A methionine on a helix of the target, an SCP2 sterol-binding domain-containing protein from Gammaproteobacteria, lies against a cluster of side chains on the β-sheet of a 92-residue minibinder. It belongs to an oily patch that includes more methionines, leucines, an isoleucine and a proline.

Target sequence: MSADEIIEQLKSKFNPEAAQGKDLTFQFMIEGYQNYSLKVKDGTCVIVEGVVNDADVTLSMDKQDFKAMLNKELNAMMALMTGKLRIDGNPLLAMQLSQLFSI

Starting binder: MDTFIFDYDVDPGGRDYRIRFRVFRYDGKYYVVAAVYVEGRLVLVPFVIKEDDDEEFTFFLEDGDVDDEFIEDIEEILRSLVKDVRKELRRR

Backbone model:
């Protein structure tokens, strides 16, 4: 799956209503794969491949778990519960992720 | 970040609840994900424990649709356990 296909799949899961009034940047660090930043502001999202230096929270997981999450085989809360999704920063932001993006 | 995992089983009224807590300590607060197993179902409940006893609950369902009464029972159980959870966290 190409980076463009990953970005489109993430955008397709985005919930603009949940993102009203938000100004948040999530950094995904995906082991053995490409990294993505998700910038969520006022009901919109911008998703780019790469690493940014101003993320509000950094979330780490391996490639297999990331793909399982995209395929609805693993939700973000279960990933947090089982240690498959690791957090550097405020855990509340990681918990908001599943409200902003469907799975 | 400091994380802890512990289990808590309760059976009020003969209904067996098996609960696993994963806790993230951050900036003077505890952020919790509770995995509640009851009657063959799994419910994931994230919440926050603050120094001043405030709690916030949000429900994320793992195993399909559940009715409002089921969710309310889980909230009641979790609220009743907050003091026990705080006691466990103070040991750490």
């Amino acid at each position: 799956m190409s980076a463009d296909e990953i970005i489109e799949q993430l955008k397709s899961k985005f919930n603009p209503e949940a993102a009203q009034g938000k100004d948040l940047t999530f950094q995904f660090m995906i082991e053995g794969y490409q990294n993505y930043s998700l910038k969520v502001k006022d009901g919109t999202c911008v998703i780019v491949e790469g690493v940014v230096n101003d993320a509000d929270v950094t979330l780490s997981m391996d490639k297999q778990d990331f793909k399982a999450m995209l395929n609805k085989e693993l939700n973000a809360m279960m990933a947090l519960m089982t240690g498959k999704l690791r957090i550097d920063g405020n855990p509340l932001l990681a918990m908001q992720l599943s409200q902003l993006f469907s799975i | 970040m400091d994380t802890f995992i512990f289990d808590y089983d309760v059976d009020p009224g003969g209904r067996d609840y098996r609960i696993r807590f994963r806790v993230f300590r951050y900036d003077g607060k505890y952020y919790v994900v509770a995995a509640v197993y009851v009657e063959g179902r799994l419910v994931l409940v994230p919440f926050v424990i603050k120094e001043d006893d405030d709690e916030e609950f949000t429900f994320f369902l793992e195993d399909g649709d559940v009715d409002d009464e089921f969710i309310e029972d889980i909230e009641e159980i979790l609220r009743s356990l907050v003091k026990d959870v705080r006691k466990e966290l103070r040991r750490r």

That methionine is the target's M81, and the binder meets it with R20, R22, V33 and A35. The binder's M1, F24, Y26 and Y31 gather around target P91. Along its fourth strand, L42, L44 and P46 together cover target M77, M78 and M95, while F60 on the fifth strand reaches target Q99.

Each mutant is made from the running best, initially the starting binder, and compared with it. All structures and outcomes here reflect how a prediction model sees the interface, and none comes from a lab measurement.

## F21Y and Y26K

What happens when the binder's second strand takes F21Y and Y26K? Binding is predicted to weaken sharply, and the mutant cannot be placed reliably on the target. F21 only grazes target M81, but Y26 lies against target G89, N90 and P91. A flexible, charged lysine may be a poor substitute for that flat ring, though neither edit is tested alone.

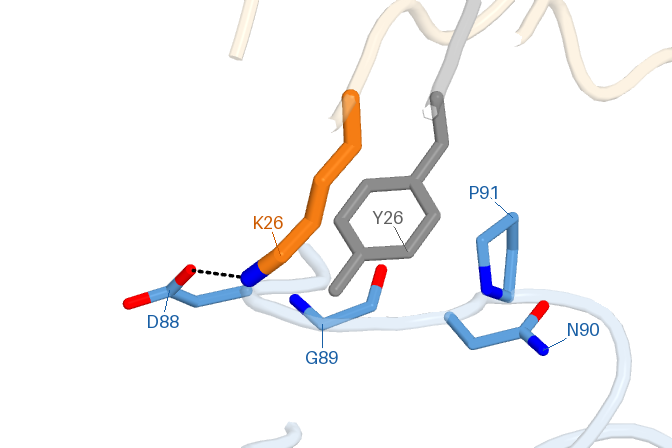
Y26K beside target D88, G89, N90 and P91, with the old side chain in gray, the new one in orange and target residues in blue. Only one of the repeated predictions is pictured each time, with dashes for its possible hydrogen bonds; some don't hold up in repeat predictions, and the text doesn't count them.

## R20S, R22N and Y31V

How do the smaller side chains of R20S, R22N and Y31V fare? They are predicted to weaken binding greatly. S20 loses touch with target M81, and N22 still meets it but lacks arginine's hydrogen bond to its backbone. V31 keeps target P91 and L92 while giving up M95. Lost reach is a plausible common cause.

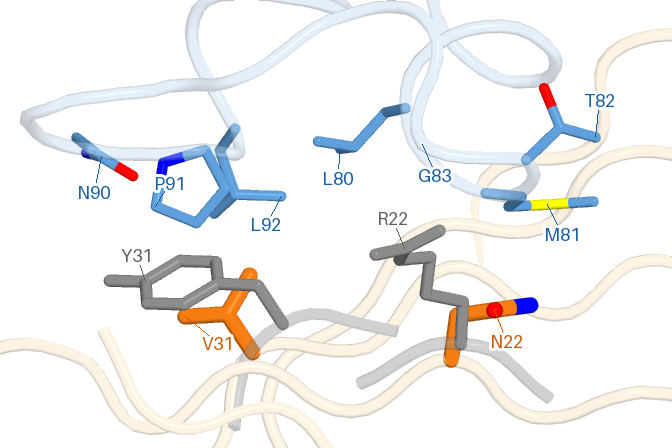
Y31V and R22N with target L80 to G83 and N90 to L92.

## L44E, F60Y and S80T

What do L44E, F60Y and S80T do together? They are predicted to weaken binding. E44 gives up leucine's contact with target M77 and M78, probably because a charged carboxylate prefers water to methionine. Y60 also leaves target Q99, while position 80, on the binder's helix, has no lasting contact in either form.

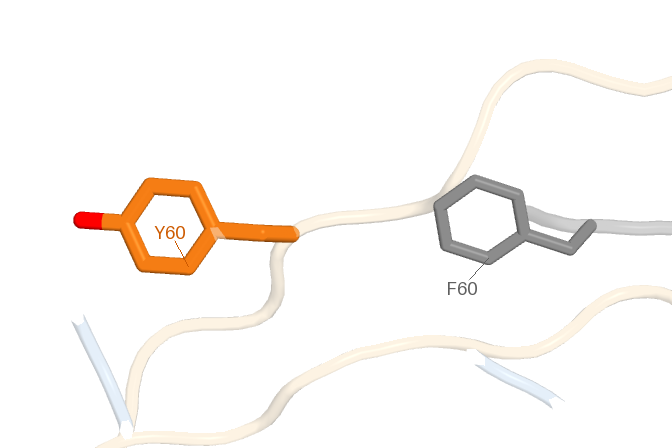
F60Y, with the old binder laid onto the new pose and no target residue near enough to draw.

## F24Y, A35V and F60M

Where do F24Y, A35V and F60M take the design? Predicted binding becomes much weaker. Y24 keeps target I87 and P91 and adds a hydrogen bond to the backbone of L80. V35 stays on target M81, and M60 trades target Q99 for M95. These reasonable-looking contacts do not explain the drop.

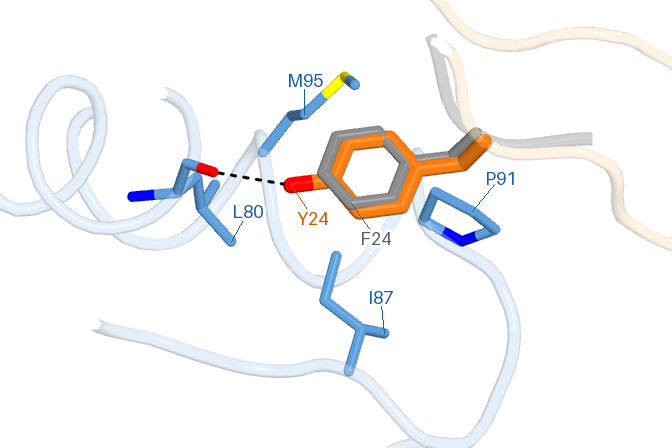
F24Y among target L80, I87, P91 and M95.

## Y26R and A35D

What is the effect of adding charges with Y26R and A35D? The pair is predicted to weaken binding severely, leaving no dependable pose. Aspartate puts a negative charge where alanine touches target M81, and burying a charge is usually costly. Arginine removes the ring that rests on target G89 to P91. Either could be responsible.

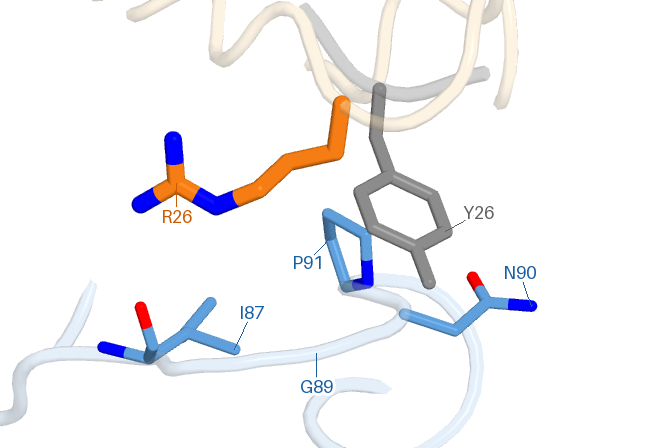
Y26R laid onto the earlier design's pose, near target I87, G89, N90 and P91.

## M1F, R22K and F60G

How does the binder respond to M1F, R22K and F60G? Binding is predicted to weaken. F1 keeps target I87 and P91, and K22 hydrogen-bonds to the backbone of target L80 as well as M81. The visible loss is at G60, which no longer reaches target Q99. Glycine may also loosen the strand.

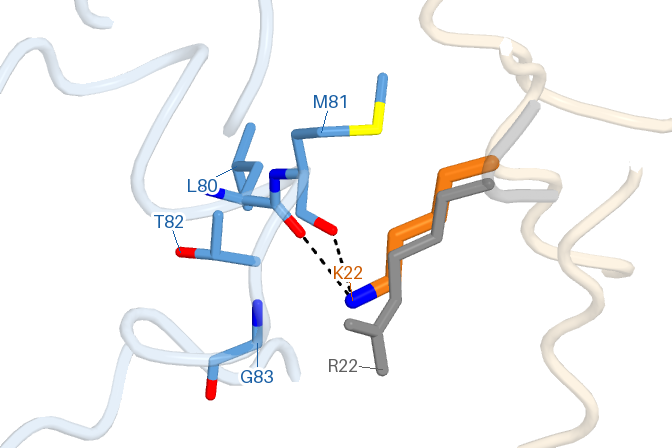
R22K beside target L80, M81, T82 and G83.

## P46A and F60Y

What comes of pairing P46A with F60Y? The prediction is far weaker binding. A46 loses target M77 and M95, and the binder shifts, taking L44 off target M77 and M78 and Y31 off M95. Binder F47 now meets M77 and M95, and Y60 hydrogen-bonds to target N75, apparently without making up the loss.

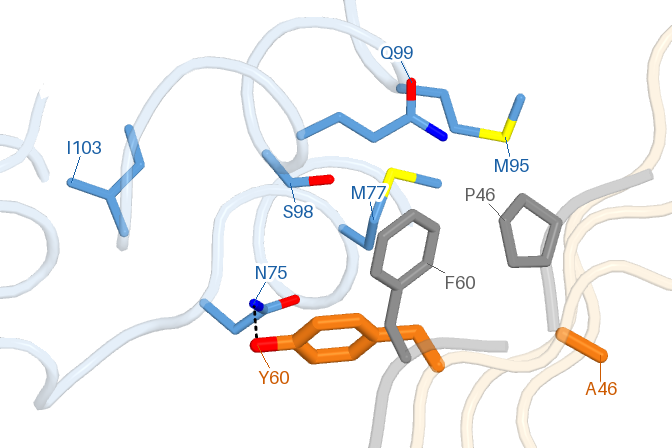
F60Y and P46A with target N75, M77, M95 and Q99.

## F24L, T58V and F60Y

What if F60Y comes with F24L and T58V? This set is also predicted to weaken binding greatly. L24 holds target P91 but loses I87, suggesting that leucine cannot span what the ring covers. Y60 again hydrogen-bonds to target N75, and binder position 58 stays out of the interface.

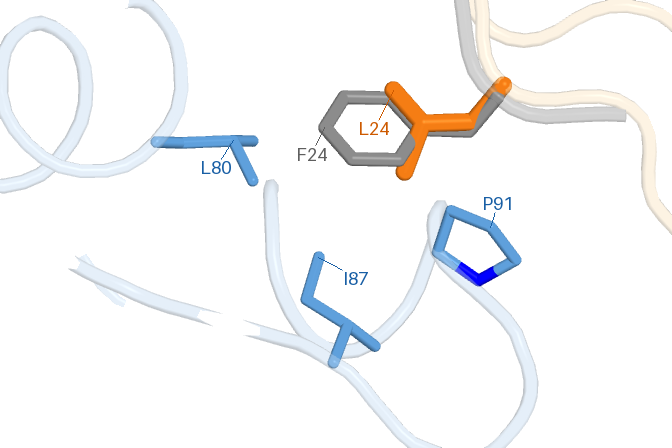
F24L next to target L80, I87 and P91.

## F24I and V33A

How do F24I and V33A play out? Modelled binding weakens steeply, with no trustworthy placement of the binder. The edits remove the ring over target I87 and P91 and trim the side chain against target M81. Both replacements are hydrophobic, so size and shape probably matter here as well as oiliness.

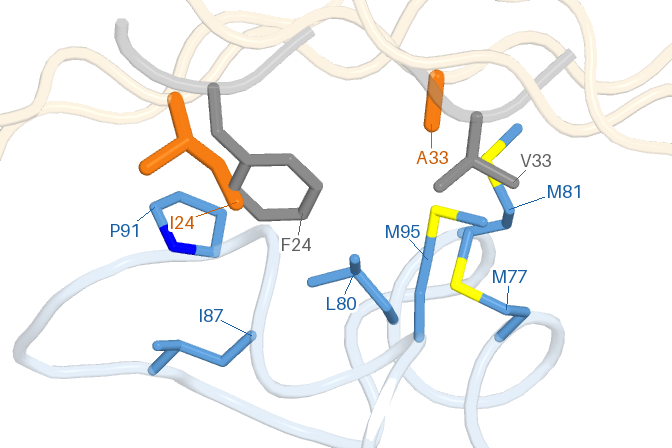
F24I and V33A with target M77, L80, M81, I87, P91 and M95.

## P12Y and L44N

What follows from P12Y and L44N? The mutant is predicted to bind more weakly. Binder position 12, in a loop, has no stable contact before or after. N44 lets go of target M77 and M78, as glutamate did, and its polar amide seems poorly matched to them. Binder F24 and V33 pick up target M95, evidently too little to compensate.

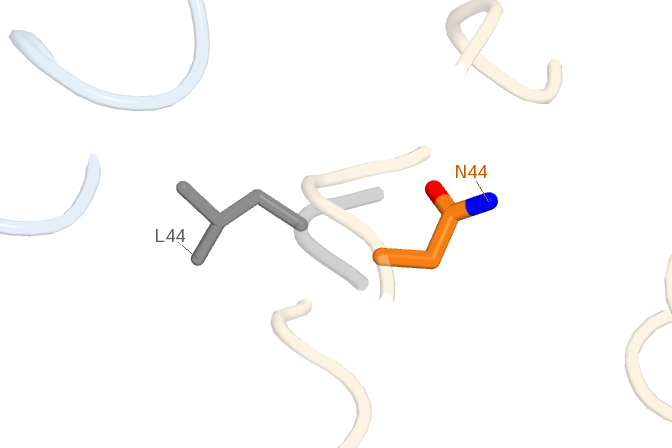
L44N, with the old binder overlaid on the new pose and no target residue within drawing range.

## M1Y and F60G

Which way do M1Y and F60G move things? They are predicted to weaken binding. Y1 gains a hydrogen bond to the backbone of target I87 but leaves P91, and G60 again loses target Q99. Both mutants carrying F60G fall behind, but both also alter M1, so the cause remains open.

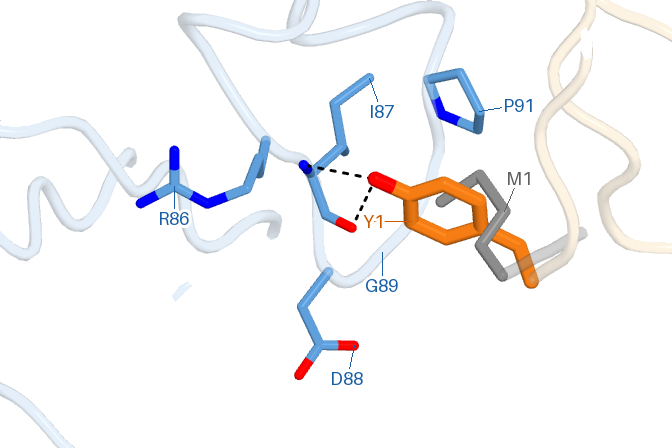
M1Y alongside target R86 to G89 and P91.

## R22Q, V33T and P46F

What do R22Q, V33T and P46F bring? They bring a large predicted weakening and no settled pose. Glutamine shortens the side chain that bonds to the backbone of target M81, and threonine adds a hydroxyl beside that methionine. Phenylalanine adds bulk where proline meets target M77 and M95. Any of these could upset the fit.

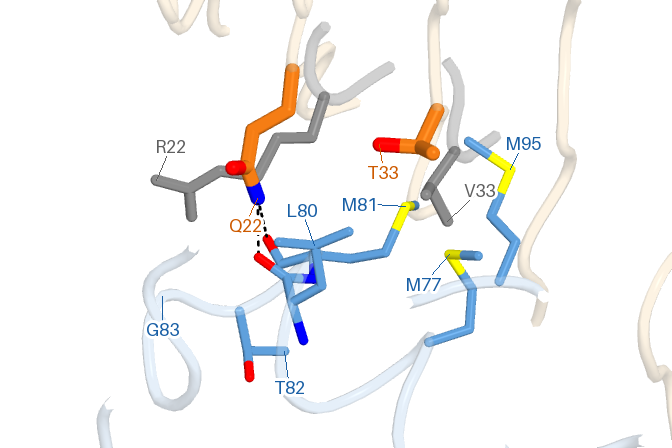
R22Q and V33T with target M77, L80 to G83 and M95.

## Y31M and V32I

How do the neighboring edits Y31M and V32I perform? Binding is expected to weaken considerably. M31 keeps target P91 and M95 but drops L92, and I32 loses valine's faint touch on M95. The binder also shifts, pulling F24 from target I87 and L44 from target M77 and M78. The tyrosine ring may help set the sheet's position.

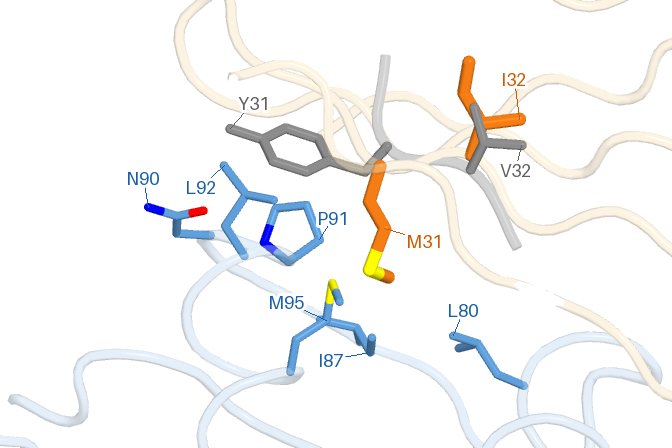
Y31M and V32I near target L80, I87, N90 to L92 and M95.

## L42Y, L44T and L61N

What happens when leucines give way in L42Y, L44T and L61N? Predicted binding is essentially unchanged, and the edits are not kept. Y42 stays on target M78, N61 brushes target Q99, and binder V33 gains target M77 and L80. Unlike glutamate and asparagine, T44 retains target M77 and M78, perhaps through its methyl group.

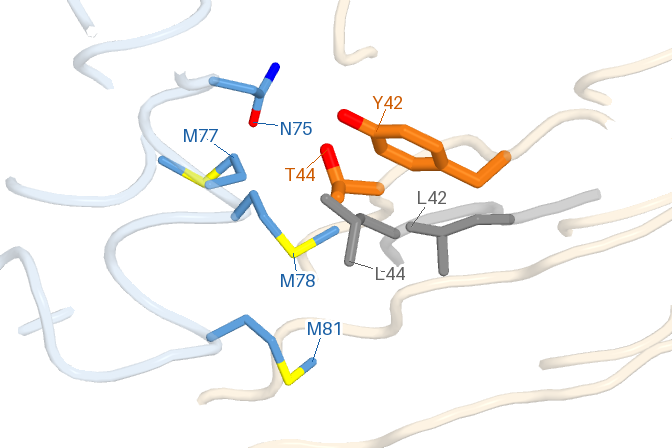
L44T and L42Y with target N75, M77, M78 and M81.

## V33I and V45I

What does a little extra carbon do in V33I and V45I? It is predicted to strengthen binding, and this mutant becomes the running best. Where V33 touches only target M81, I33 also reaches M77, L80 and M95. Binder F24 gains target M95, although Y31 loses it and P46 loses target M77.

Isoleucine keeps valine's strand-friendly branching, and its added length appears to fill a hydrophobic hollow. I45 has no lasting target contact, so I33 is the likelier contributor, but the edits are not tested separately.

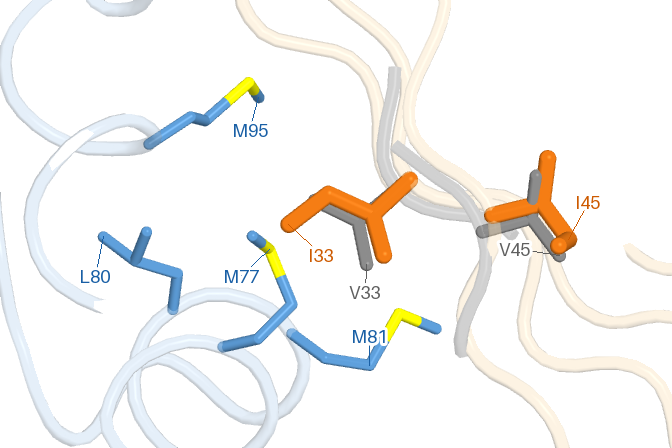
V33I and V45I with target M77, L80, M81 and M95.

## F24Y and E62F

How does the new running best take F24Y and E62F? They are predicted to weaken binding. Y24 hydrogen-bonds to the backbone of target L80 and keeps I87 and P91, but loses phenylalanine's packing against L80 and M95. That trade may be unfavorable here. Alternatively, F62, an oily group in a loop with no target partner, may carry the cost.

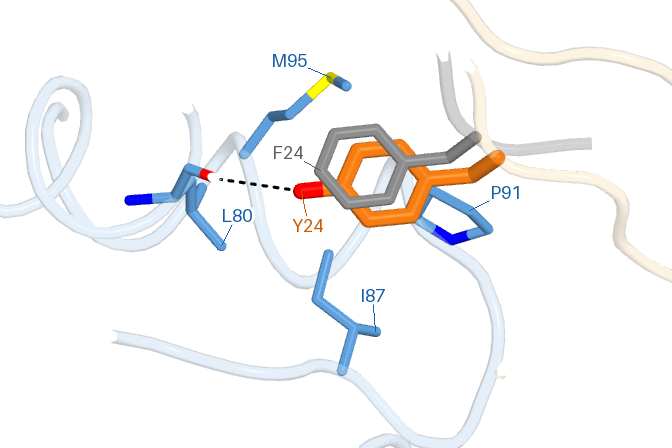
F24Y facing target L80, I87, P91 and M95.

## Y31M and I33Y

What if Y31M and I33Y move the tyrosine along the third strand? Predicted binding falls heavily, and no convincing complex forms. A rigid tyrosine may be too large for isoleucine's place among target M77, L80, M81 and M95. Y31M also removes the ring from target P91 and L92, so crowding is only one candidate.

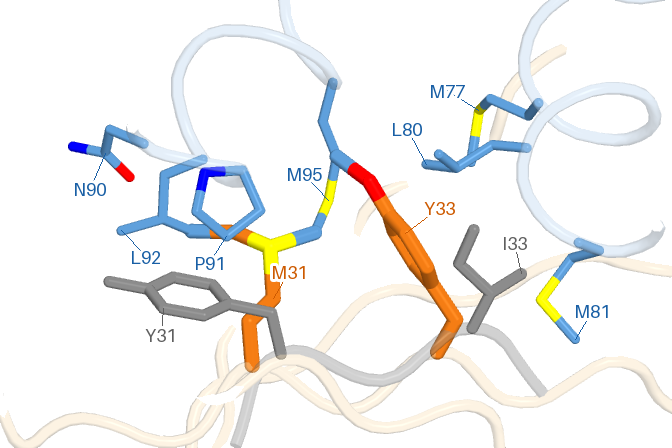
I33Y and Y31M with target M77, L80, M81, N90 to L92 and M95.

## F24Y, D63N and L89I

What does F24Y do in the company of D63N and L89I? The combination is predicted to strengthen binding and becomes the running best. Y24 again hydrogen-bonds to the backbone of target L80, this time keeping M95 along with I87 and P91. Binder M1 gains a backbone-to-backbone hydrogen bond with target I87, and P46 regains target M77.

Neither N63 nor I89 steadily touches the target, though they may adjust how the binder sits. Since F24Y also appears in losing mutants, it cannot take the credit alone.

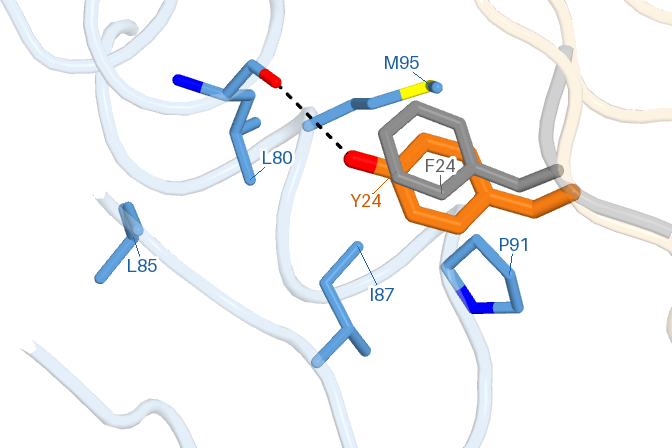
F24Y surrounded by target L80, L85, I87, P91 and M95.

## Y31F, A35V and L44W

How do Y31F, A35V and L44W compare with that design? They are predicted to weaken binding by a wide margin. F31 keeps tyrosine's partners, V35 adds target M78, and W44 adds a hydrogen bond to target N75. However, binder Y24 loses target P91 and M95, and M1 loses its backbone bond to target I87. Extra bulk in one area may disturb the fit in another.

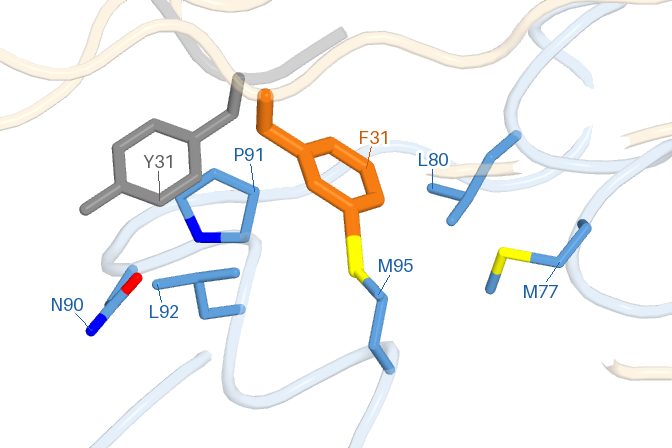
Y31F with target M77, L80, N90 to L92 and M95.

## What this target wants

The best design overall carries V33I and V45I, followed by F24Y, D63N and L89I. It is predicted to bind far more strongly than the starting binder, and its interface is modelled with confidence.

Final binder: MDTFIFDYDVDPGGRDYRIRFRVYRYDGKYYVIAAVYVEGRLVLIPFVIKEDDDEEFTFFLENGDVDDEFIEDIEEILRSLVKDVRKEIRRR

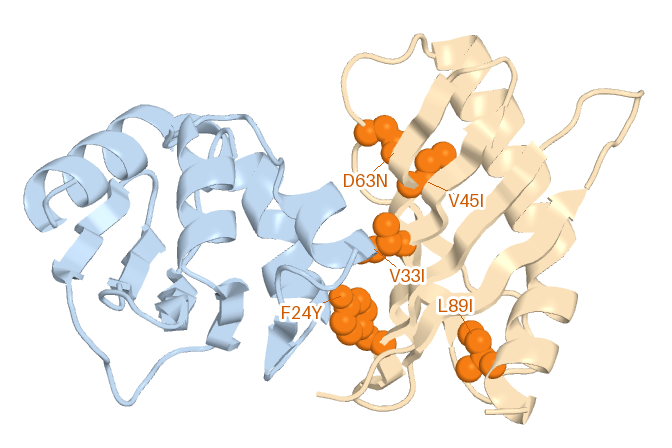
The final complex, with the target in pale blue, the binder in pale orange and side chains that differ from the start as orange spheres.

The predictions favor a closely fitted hydrophobic sheet. At its center, binder I33 meets target M77, L80, M81 and M95, with a small A35 against M81. They favor aromatic rings at binder positions 24, 26 and 31 around target P91, with tyrosine at 24 succeeding in just one of the combinations tried. Binder L44 and P46 cover target M77, L44 also meets M78, and L61 now lies on target L92 and M95.

The favored hydrogen bonds go to the target's backbone: from binder R22 to L80 and M81, from Y24 to L80, and between the main chain of M1 and target I87.

Because the edits come in groups, the warnings are inferences. The predictions argue against removing the rings or P46, shortening R22, adding charge or bulk at 35, and putting glutamate or asparagine at 44. At binder position 33, mutants with alanine, threonine or tyrosine all lack a reliable pose, and the preference is for a branched, medium-sized, nonpolar side chain.